Biochemist: The target is an MmcQ/YjbR family DNA-binding protein from Pseudomonadota.

Its sequence is: MNEKALRQLTAAWPGVEAGTKWEDDLVFTVAGKMFCVTCLRGPQQGSISFKVEDERFLEFTGRPGFIPAPYLARAHWVQIASAKPLPATELRELIRRSYELVRAKLPKKTQRELAD

The starting design, an 88-residue minibinder, is: SSLRSQKAGVYEAGERVFEEFLGKRAAGEPVEDAGLAFHDAIFEVADLDPDDPEFTYSIAKKFQKAVQTGSEELFQEVLQMVFRKLAQ

Modelled complex:
């Protein structure tokens, strides 16, 4: 899944914005909180990082193709490399779940405003 | 008091890592993990939030660049980012 596909996947999700940060990362946020990052250039180009449930983190990092996300392991983010892609359906579900996990931690007022 | 103590601890831990990785850089050794090492070194003394990925990513990446370029200025900017976070 490339940059264009990620933008298309997330475009209809309430409160999603995408922007370049740290020179080489495309960052997807919901109400200003990150839920997905893809590396546009460099050694990790094409990697996709996202949050998983706290209780499932070890399950995911035990699977081939998943690693603790660089810098973000304490936040229970995982990363997949472009060289070992998941089935597109599973990847879409995991990214959607990351959005939902991050959205659920927003202030309740913000969550209600996103539903409108 | 407590804030002053946290800042001193952050400065001490951060400077130790910075000097260590500048030494590695000067010796031609790999320095790719400098940003992670910095975050690990200050995580407890700064009482950082594990669920703040944007802040974590920002300080780690800037510290990495400070080591890669040998920039005292960038290192001081990273410290100020942490200090502002502590003051909030």
């Amino acid at each position: 899944m490339n940059e264009k596909a990620l933008r298309q996947l997330t475009a209809a999700w309430p409160g999603v914005e995408a922007g370049t940060k740290w020179e080489d990362d495309l960052v997807f946020t919901v109400a200003g909180k990150m839920f997905c990052v893809t590396c546009l250039r460099g050694p990790q180009q094409g990697s996709i990082s996202f949050k998983v449930e706290d209780e499932r983190f070890l399950e995911f990092t035990g699977r081939p193709g998943f690693i603790p996300a660089p810098y973000l392991a304490r936040a229970h983010w995982v990363q997949i490399a472009s060289a070992k892609p998941l089935p597109a359906t599973e990847l879409r579900e995991l990214i959607r779940r990351s959005y939902e996990l991050v959205r659920a931690k927003l202030p309740k007022k913000t969550q209600r405003e996103l539903a409108d | 008091s407590s804030l002053r103590s946290q800042k001193a601890g952050v400065y001490e831990a951060g400077e130790r890592v910075f000097e260590e990785f500048l030494g590695k850089r000067a010796a031609g050794e790999p320095v790719e993990d400098a940003g992670l090492a910095f975050h690990d070194a200050i995580f407890e003394v700064a009482d950082l939030d594990p669920d703040d990925p944007e802040f974590t990513y920002s300080i780690a990446k800037k510290f990495q660049k400070a080591v890669q370029t040998g920039s005292e200025e960038l290192f001081q900017e990273v410290l100020q980012m942490v200090f502002r976070k502590l003051a909030q």

Where does it sit on the target?

Structural biologist: Its second and third helices and the loop between them cover the target's W22, M34, Y71, L72 and W77, an aromatic and nonpolar patch with charged neighbours such as K21, D25 and R74. All the structures and binding changes here are computed by a model that evaluates predicted interfaces, and none is measured.

Biochemist: Take K to R at position 65 of the binder. What does the lysine do, and how does the variant fare?

Structural biologist: K65, on helix 3, forms a salt bridge with target E23. The variant ranks about level with the start, which remains our reference, the best design so far. Arginine makes the same bridge, as its shared positive charge would suggest.

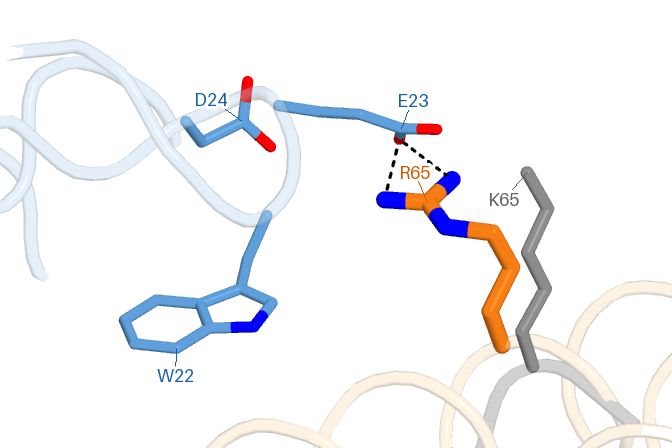
K to R at position 65, with the old side chain gray, the new one orange and target W22, E23 and D24 blue. Only one of the repeated predictions is pictured each time, with dashes for its possible hydrogen bonds; the text goes by what most predictions agree on, which may be fewer bonds.

Biochemist: What about E to W at position 54?

Structural biologist: E54, also on helix 3, pairs with target K21 and rests against W22 and M34. The modelled interaction is essentially unchanged. Tryptophan spreads over target K21, W22, V27, T29 and M34 and hydrogen-bonds to the G32 backbone. That may only offset losing the salt bridge and binder T56's packing.

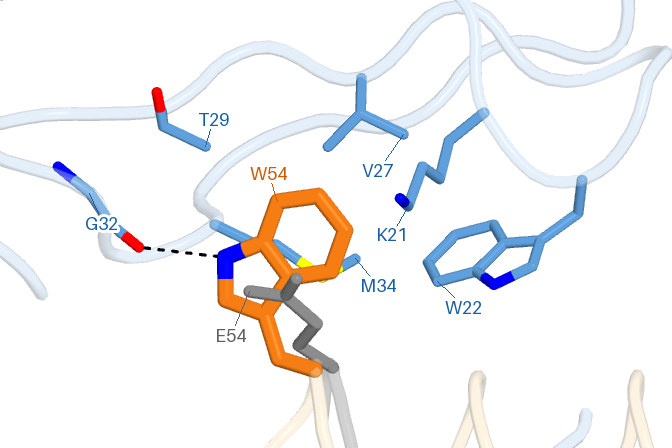
E to W at position 54, with target K21, W22, V27, T29, G32 and M34.

Biochemist: And P to T at position 53?

Structural biologist: The proline, early in helix 3, lies against target M34, L72 and W77. This variant is expected to be a much stronger binder and becomes the reference. Threonine keeps only L72 and W77, so added contacts don't explain the gain. Its small branched shape may fit better, or the backbone may benefit from losing proline's constraint.

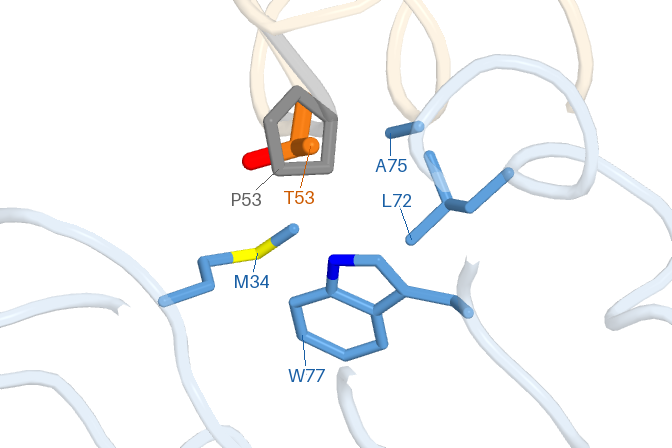
P to T at position 53, with target M34, L72, A75 and W77.

Biochemist: What does F to D at position 43 do?

Structural biologist: F43, on helix 2, leans on target R74. Neither design comes out ahead in the prediction, so phenylalanine stays. Aspartate forms a salt bridge with R74 while binder D40 loses its own, which suggests one charge pair simply replaces another.

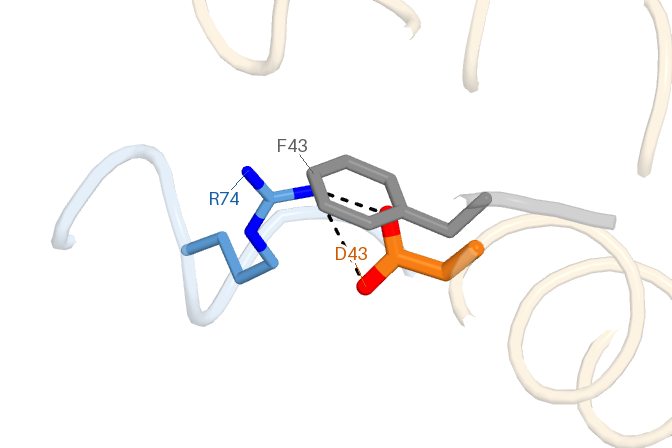
F to D at position 43, beside target R74.

Biochemist: How about S to V at position 58?

Structural biologist: This helix 3 serine hydrogen-bonds to target W22. The variant ranks far lower than the reference. Valine touches W22 but cannot make that bond. The bond may not be the whole story, since branching right beside the backbone could be awkward at this spot in the helix.

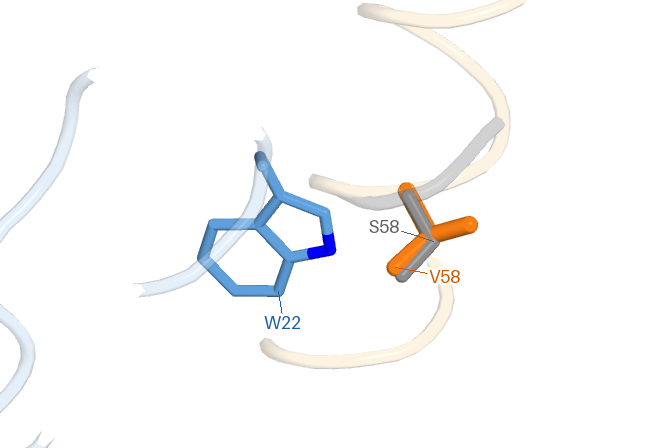
S to V at position 58, beside target W22.

Biochemist: And L to Q at position 36?

Structural biologist: L36, on helix 2, sits against target Y71. The modelled interaction gets stronger, and glutamine joins T53 in the reference. It keeps the packing and adds a hydrogen bond to the Y71 backbone. Its amide probably uses a polar partner that leucine cannot.

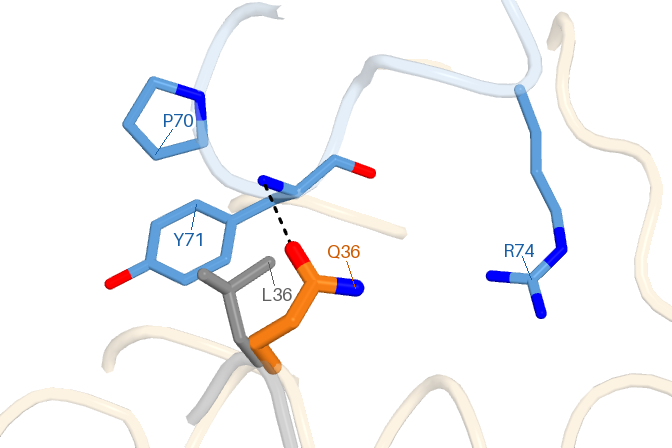
L to Q at position 36, with target P70, Y71 and R74.

Biochemist: What happens with E to I at position 54?

Structural biologist: The glutamate bridges to target K21 and touches W22 and M34. The ranking hardly moves, and the reference stands. Isoleucine retains only the M34 contact, so the salt bridge appears dispensable, as exposed charge pairs often are when water competes for them.

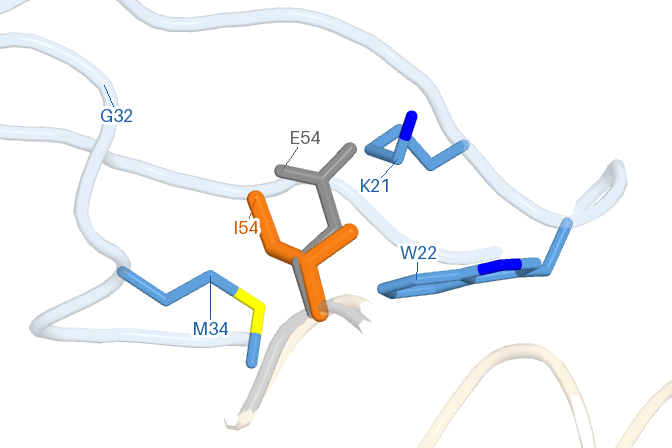
E to I at position 54, with target K21, W22, G32 and M34.

Biochemist: And T to M at position 56?

Structural biologist: T56, on helix 3, meets target Y71 and L72. The prediction is about even, so threonine stays. Methionine only grazes those two, and binder T53 loses contact with target W77. The longer side chain seems to find nothing useful to fill.

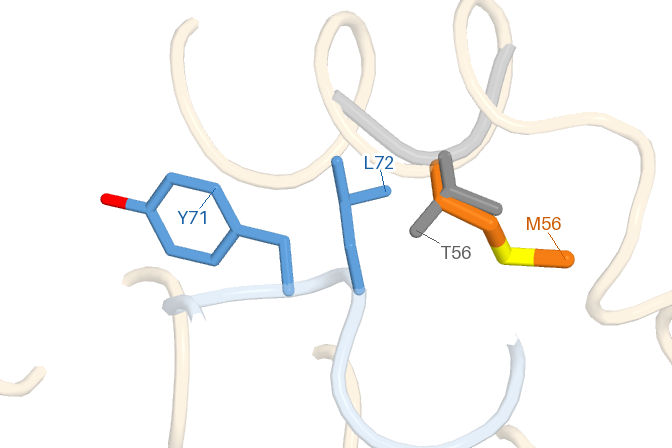
T to M at position 56, with target Y71 and L72.

Biochemist: Suppose F to Y at position 43 comes with E to M at position 54.

Structural biologist: F43 lies against target R74, while E54 has its K21 bridge and its contacts with W22 and M34. The pair ranks alongside the reference and isn't kept. Tyrosine still meets R74, and methionine touches all three of glutamate's partners without the charge. Both look like equivalent packing, though opposing effects could cancel.

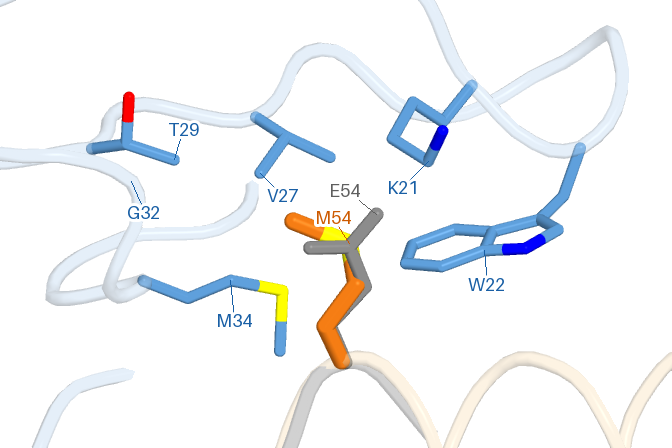
E to M at position 54, with target K21, W22, V27, T29, G32 and M34.

Biochemist: What about T to S at position 53 with S to R at position 58?

Structural biologist: T53 nestles against target L72 and W77, and S58 has its hydrogen bond to W22. This variant comes out behind in the prediction. The new serine touches target M34 and L72 but not W77, and arginine lies on W22 without the bond. Losing threonine's methyl may matter, but this pair alone can't assign the cost.

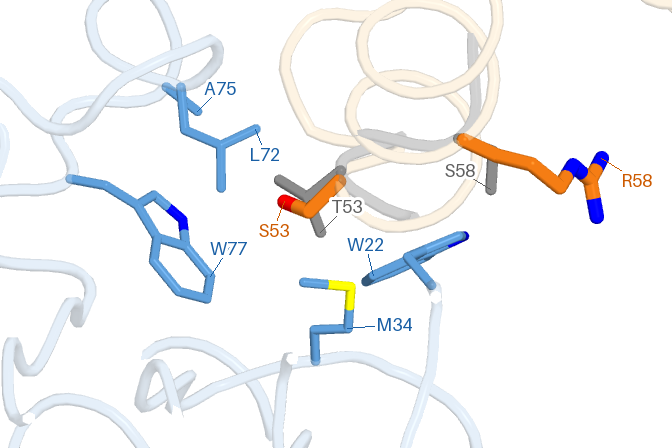
T to S at position 53 and S to R at position 58, with target W22, M34, L72, A75 and W77.

Biochemist: And T to I at position 56, again with S to R at position 58?

Structural biologist: T56 contacts target Y71 and L72, and S58 bonds to W22. Predicted binding is about the same, leaving the reference in place. Isoleucine keeps only Y71, arginine again rests on W22, and binder T53 loses target W77. Unless isoleucine compensates, arginine is tolerated, which points toward serine at 53 as the previous variant's problem. Neither the W22 bond nor the W77 contact looks essential by itself.

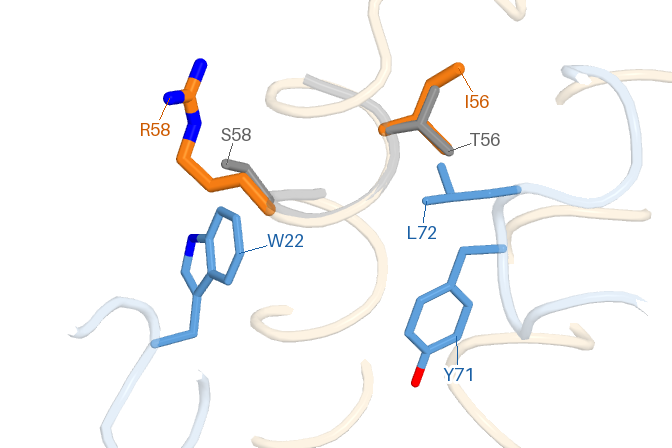
T to I at position 56 and S to R at position 58, with target W22, Y71 and L72.

Biochemist: How does S to N at position 58 fare with A to Y at position 60?

Structural biologist: S58 bonds to target W22, and A60, on the same helix, sits against Y71. The modelled interaction gets much weaker. Asparagine both touches and hydrogen-bonds to W22, and tyrosine meets Y71, but binder K61 loses its Y71 contact. The large ring may crowd that spot, or asparagine may suit the helix poorly; the two effects aren't separated.

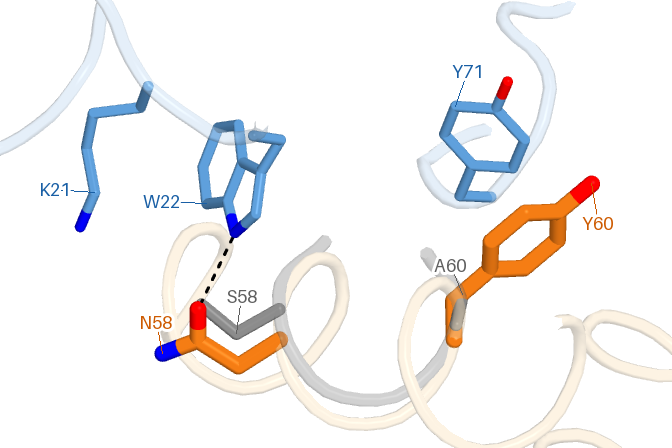
S to N at position 58 and A to Y at position 60, with target K21, W22 and Y71.

Biochemist: What about T to N at position 53?

Structural biologist: Threonine's partners are target L72 and W77. The variant ranks lower. Asparagine reaches both, but binder P50 comes away from target R74, and binder T56 from target Y71. A more polar side chain that branches farther out may seat this region less well.

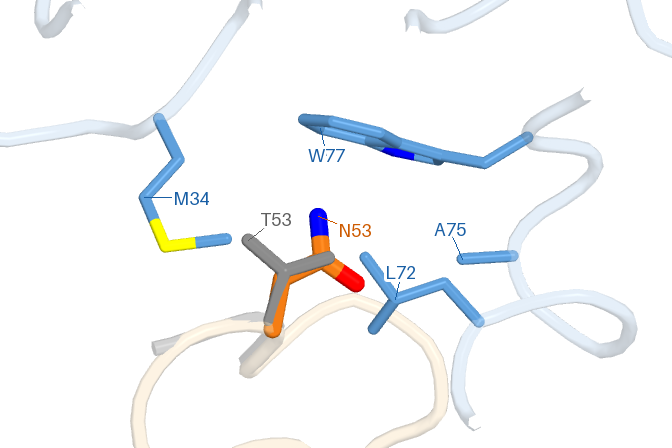
T to N at position 53, with target M34, L72, A75 and W77.

Biochemist: And H to L at position 39 with Y to M at position 57?

Structural biologist: In the reference, H39 on helix 2 only brushes target Y71 and R74, while Y57 on helix 3 lies among target W22, Y71 and L72. The variant comes out ahead in the prediction, and both substitutions enter the reference. Leucine settles against Y71 and methionine keeps all three of tyrosine's partners, although binder T56 loses target Y71 and binder K65 its bridge to target E23. A better nonpolar fit is plausible, but neither substitution can take the credit alone.

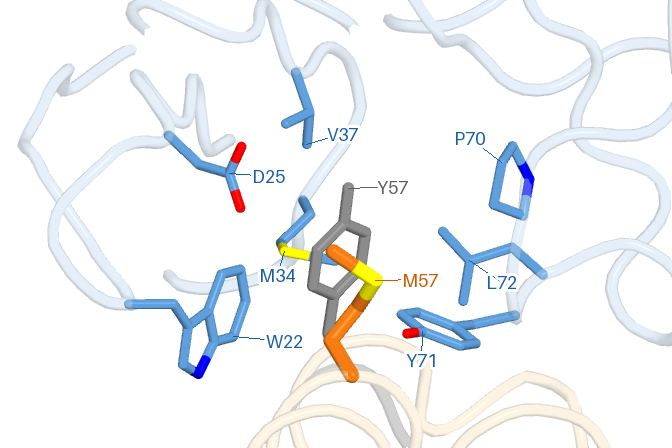
Y to M at position 57, with target W22, D25, M34, V37, P70, Y71 and L72.

Biochemist: What does E to D at position 54 do?

Structural biologist: E54 now touches target K21 and W22, still pairing with the lysine. The variant is expected to bind about equally well and isn't carried forward. Aspartate keeps the bridge and the W22 contact, so the shorter reach seems adequate.

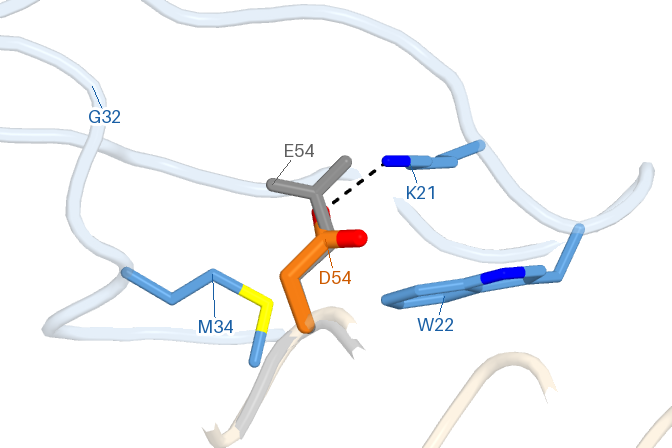
E to D at position 54, with target K21, W22, G32 and M34.

Biochemist: And E to D at position 32?

Structural biologist: E32 is in a binder loop and has no lasting contact with the target. The ranking holds steady, as does the reference. Aspartate makes no lasting contact either and has the same charge, so the interface probably feels little difference.

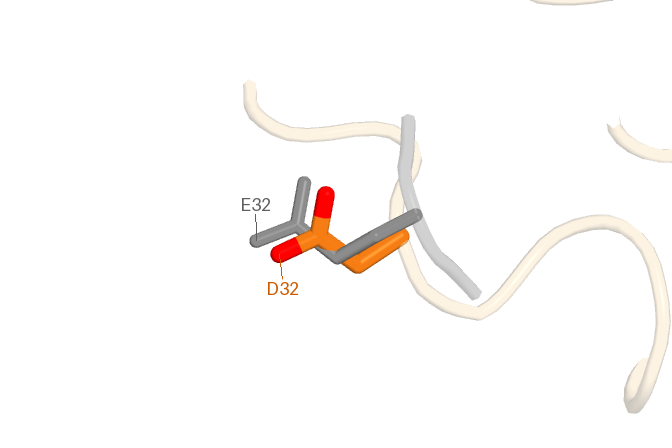
E to D at position 32, with no target residue near enough to be drawn.

Biochemist: How about T to V at position 53?

Structural biologist: T53 still rests on target L72 and W77. The prediction is roughly a tie, so threonine is retained. Valine touches both, plus target M34. It has threonine's shape without the hydroxyl, suggesting that a compact side chain branched at the beta carbon matters more here than hydrogen bonding.

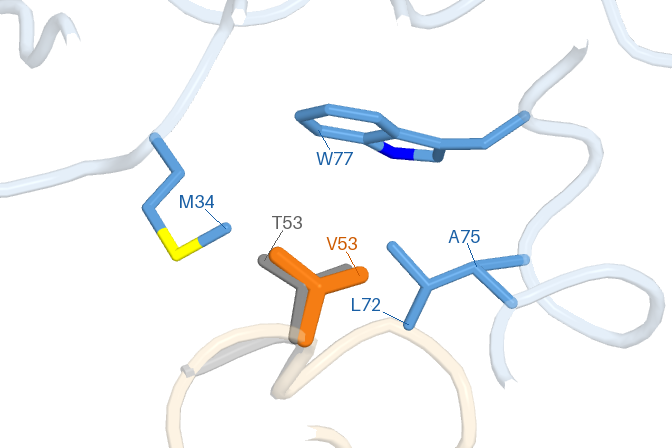
T to V at position 53, with target M34, L72, A75 and W77.

Biochemist: And G to L at position 35 with A to G at position 60?

Structural biologist: G35, on helix 2, scarcely reaches target Y71, while A60 lies against it. This variant is expected to be a weaker binder. Leucine meets target P70 and Y71, but binder Q36 loses both its hydrogen bond and its packing there, and the new glycine hardly contacts Y71. Leucine may displace the glutamine, and glycine may loosen helix 3; either could account for the drop.

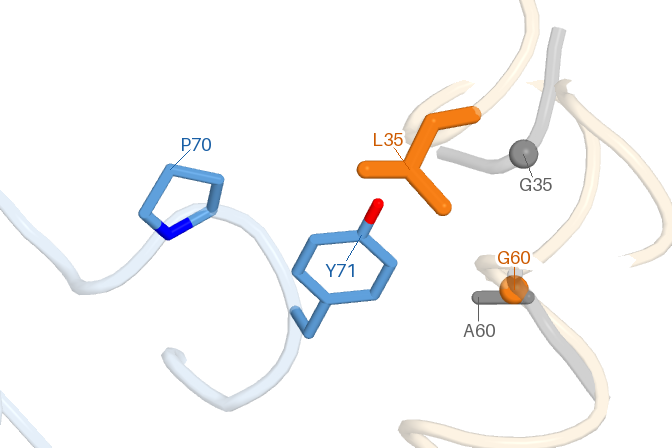
G to L at position 35 and A to G at position 60, with target P70 and Y71.

Biochemist: Which design is best overall?

Structural biologist: The reference carrying L to Q at position 36, H to L at position 39, P to T at position 53 and Y to M at position 57. It ranks far higher than the start, and its interface is predicted with confidence.

Its sequence is: SSLRSQKAGVYEAGERVFEEFLGKRAAGEPVEDAGQAFLDAIFEVADLDPDDTEFTMSIAKKFQKAVQTGSEELFQEVLQMVFRKLAQ

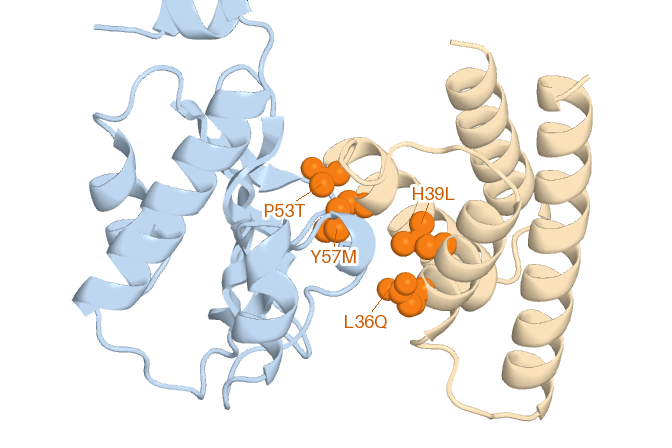
The whole final complex, with the target pale blue, the binder pale orange and the side chains that differ from the start as orange spheres.

Biochemist: So what does this target want from a binder?

Structural biologist: The predictions favor a close fit around the target's W22, Y71 and L72. On the binder, that means a small beta-branched residue at 53, threonine or valine, and a glutamine at 36 that can hydrogen-bond to the target's Y71 backbone. Nonpolar leucine at 39 and methionine at 57 are favored as a pair. Serine at 58 and alanine at 60 are the safest choices, though arginine at 58 seems tolerable.

Around that core, binder D40, D51 and K61 pair with target R74, K105 and D25 respectively, although no variant substitutes them. Binder positions 32, 43, 54, 56 and 65 accept the alternatives tried with no clear predicted gain, even when contacts are added.

The predictions disfavor proline or asparagine at 53, probably serine there too, and valine at 58. They also argue against asparagine at 58 combined with tyrosine at 60, and leucine at 35 combined with glycine at 60, both of which disturb existing contacts with the target's Y71.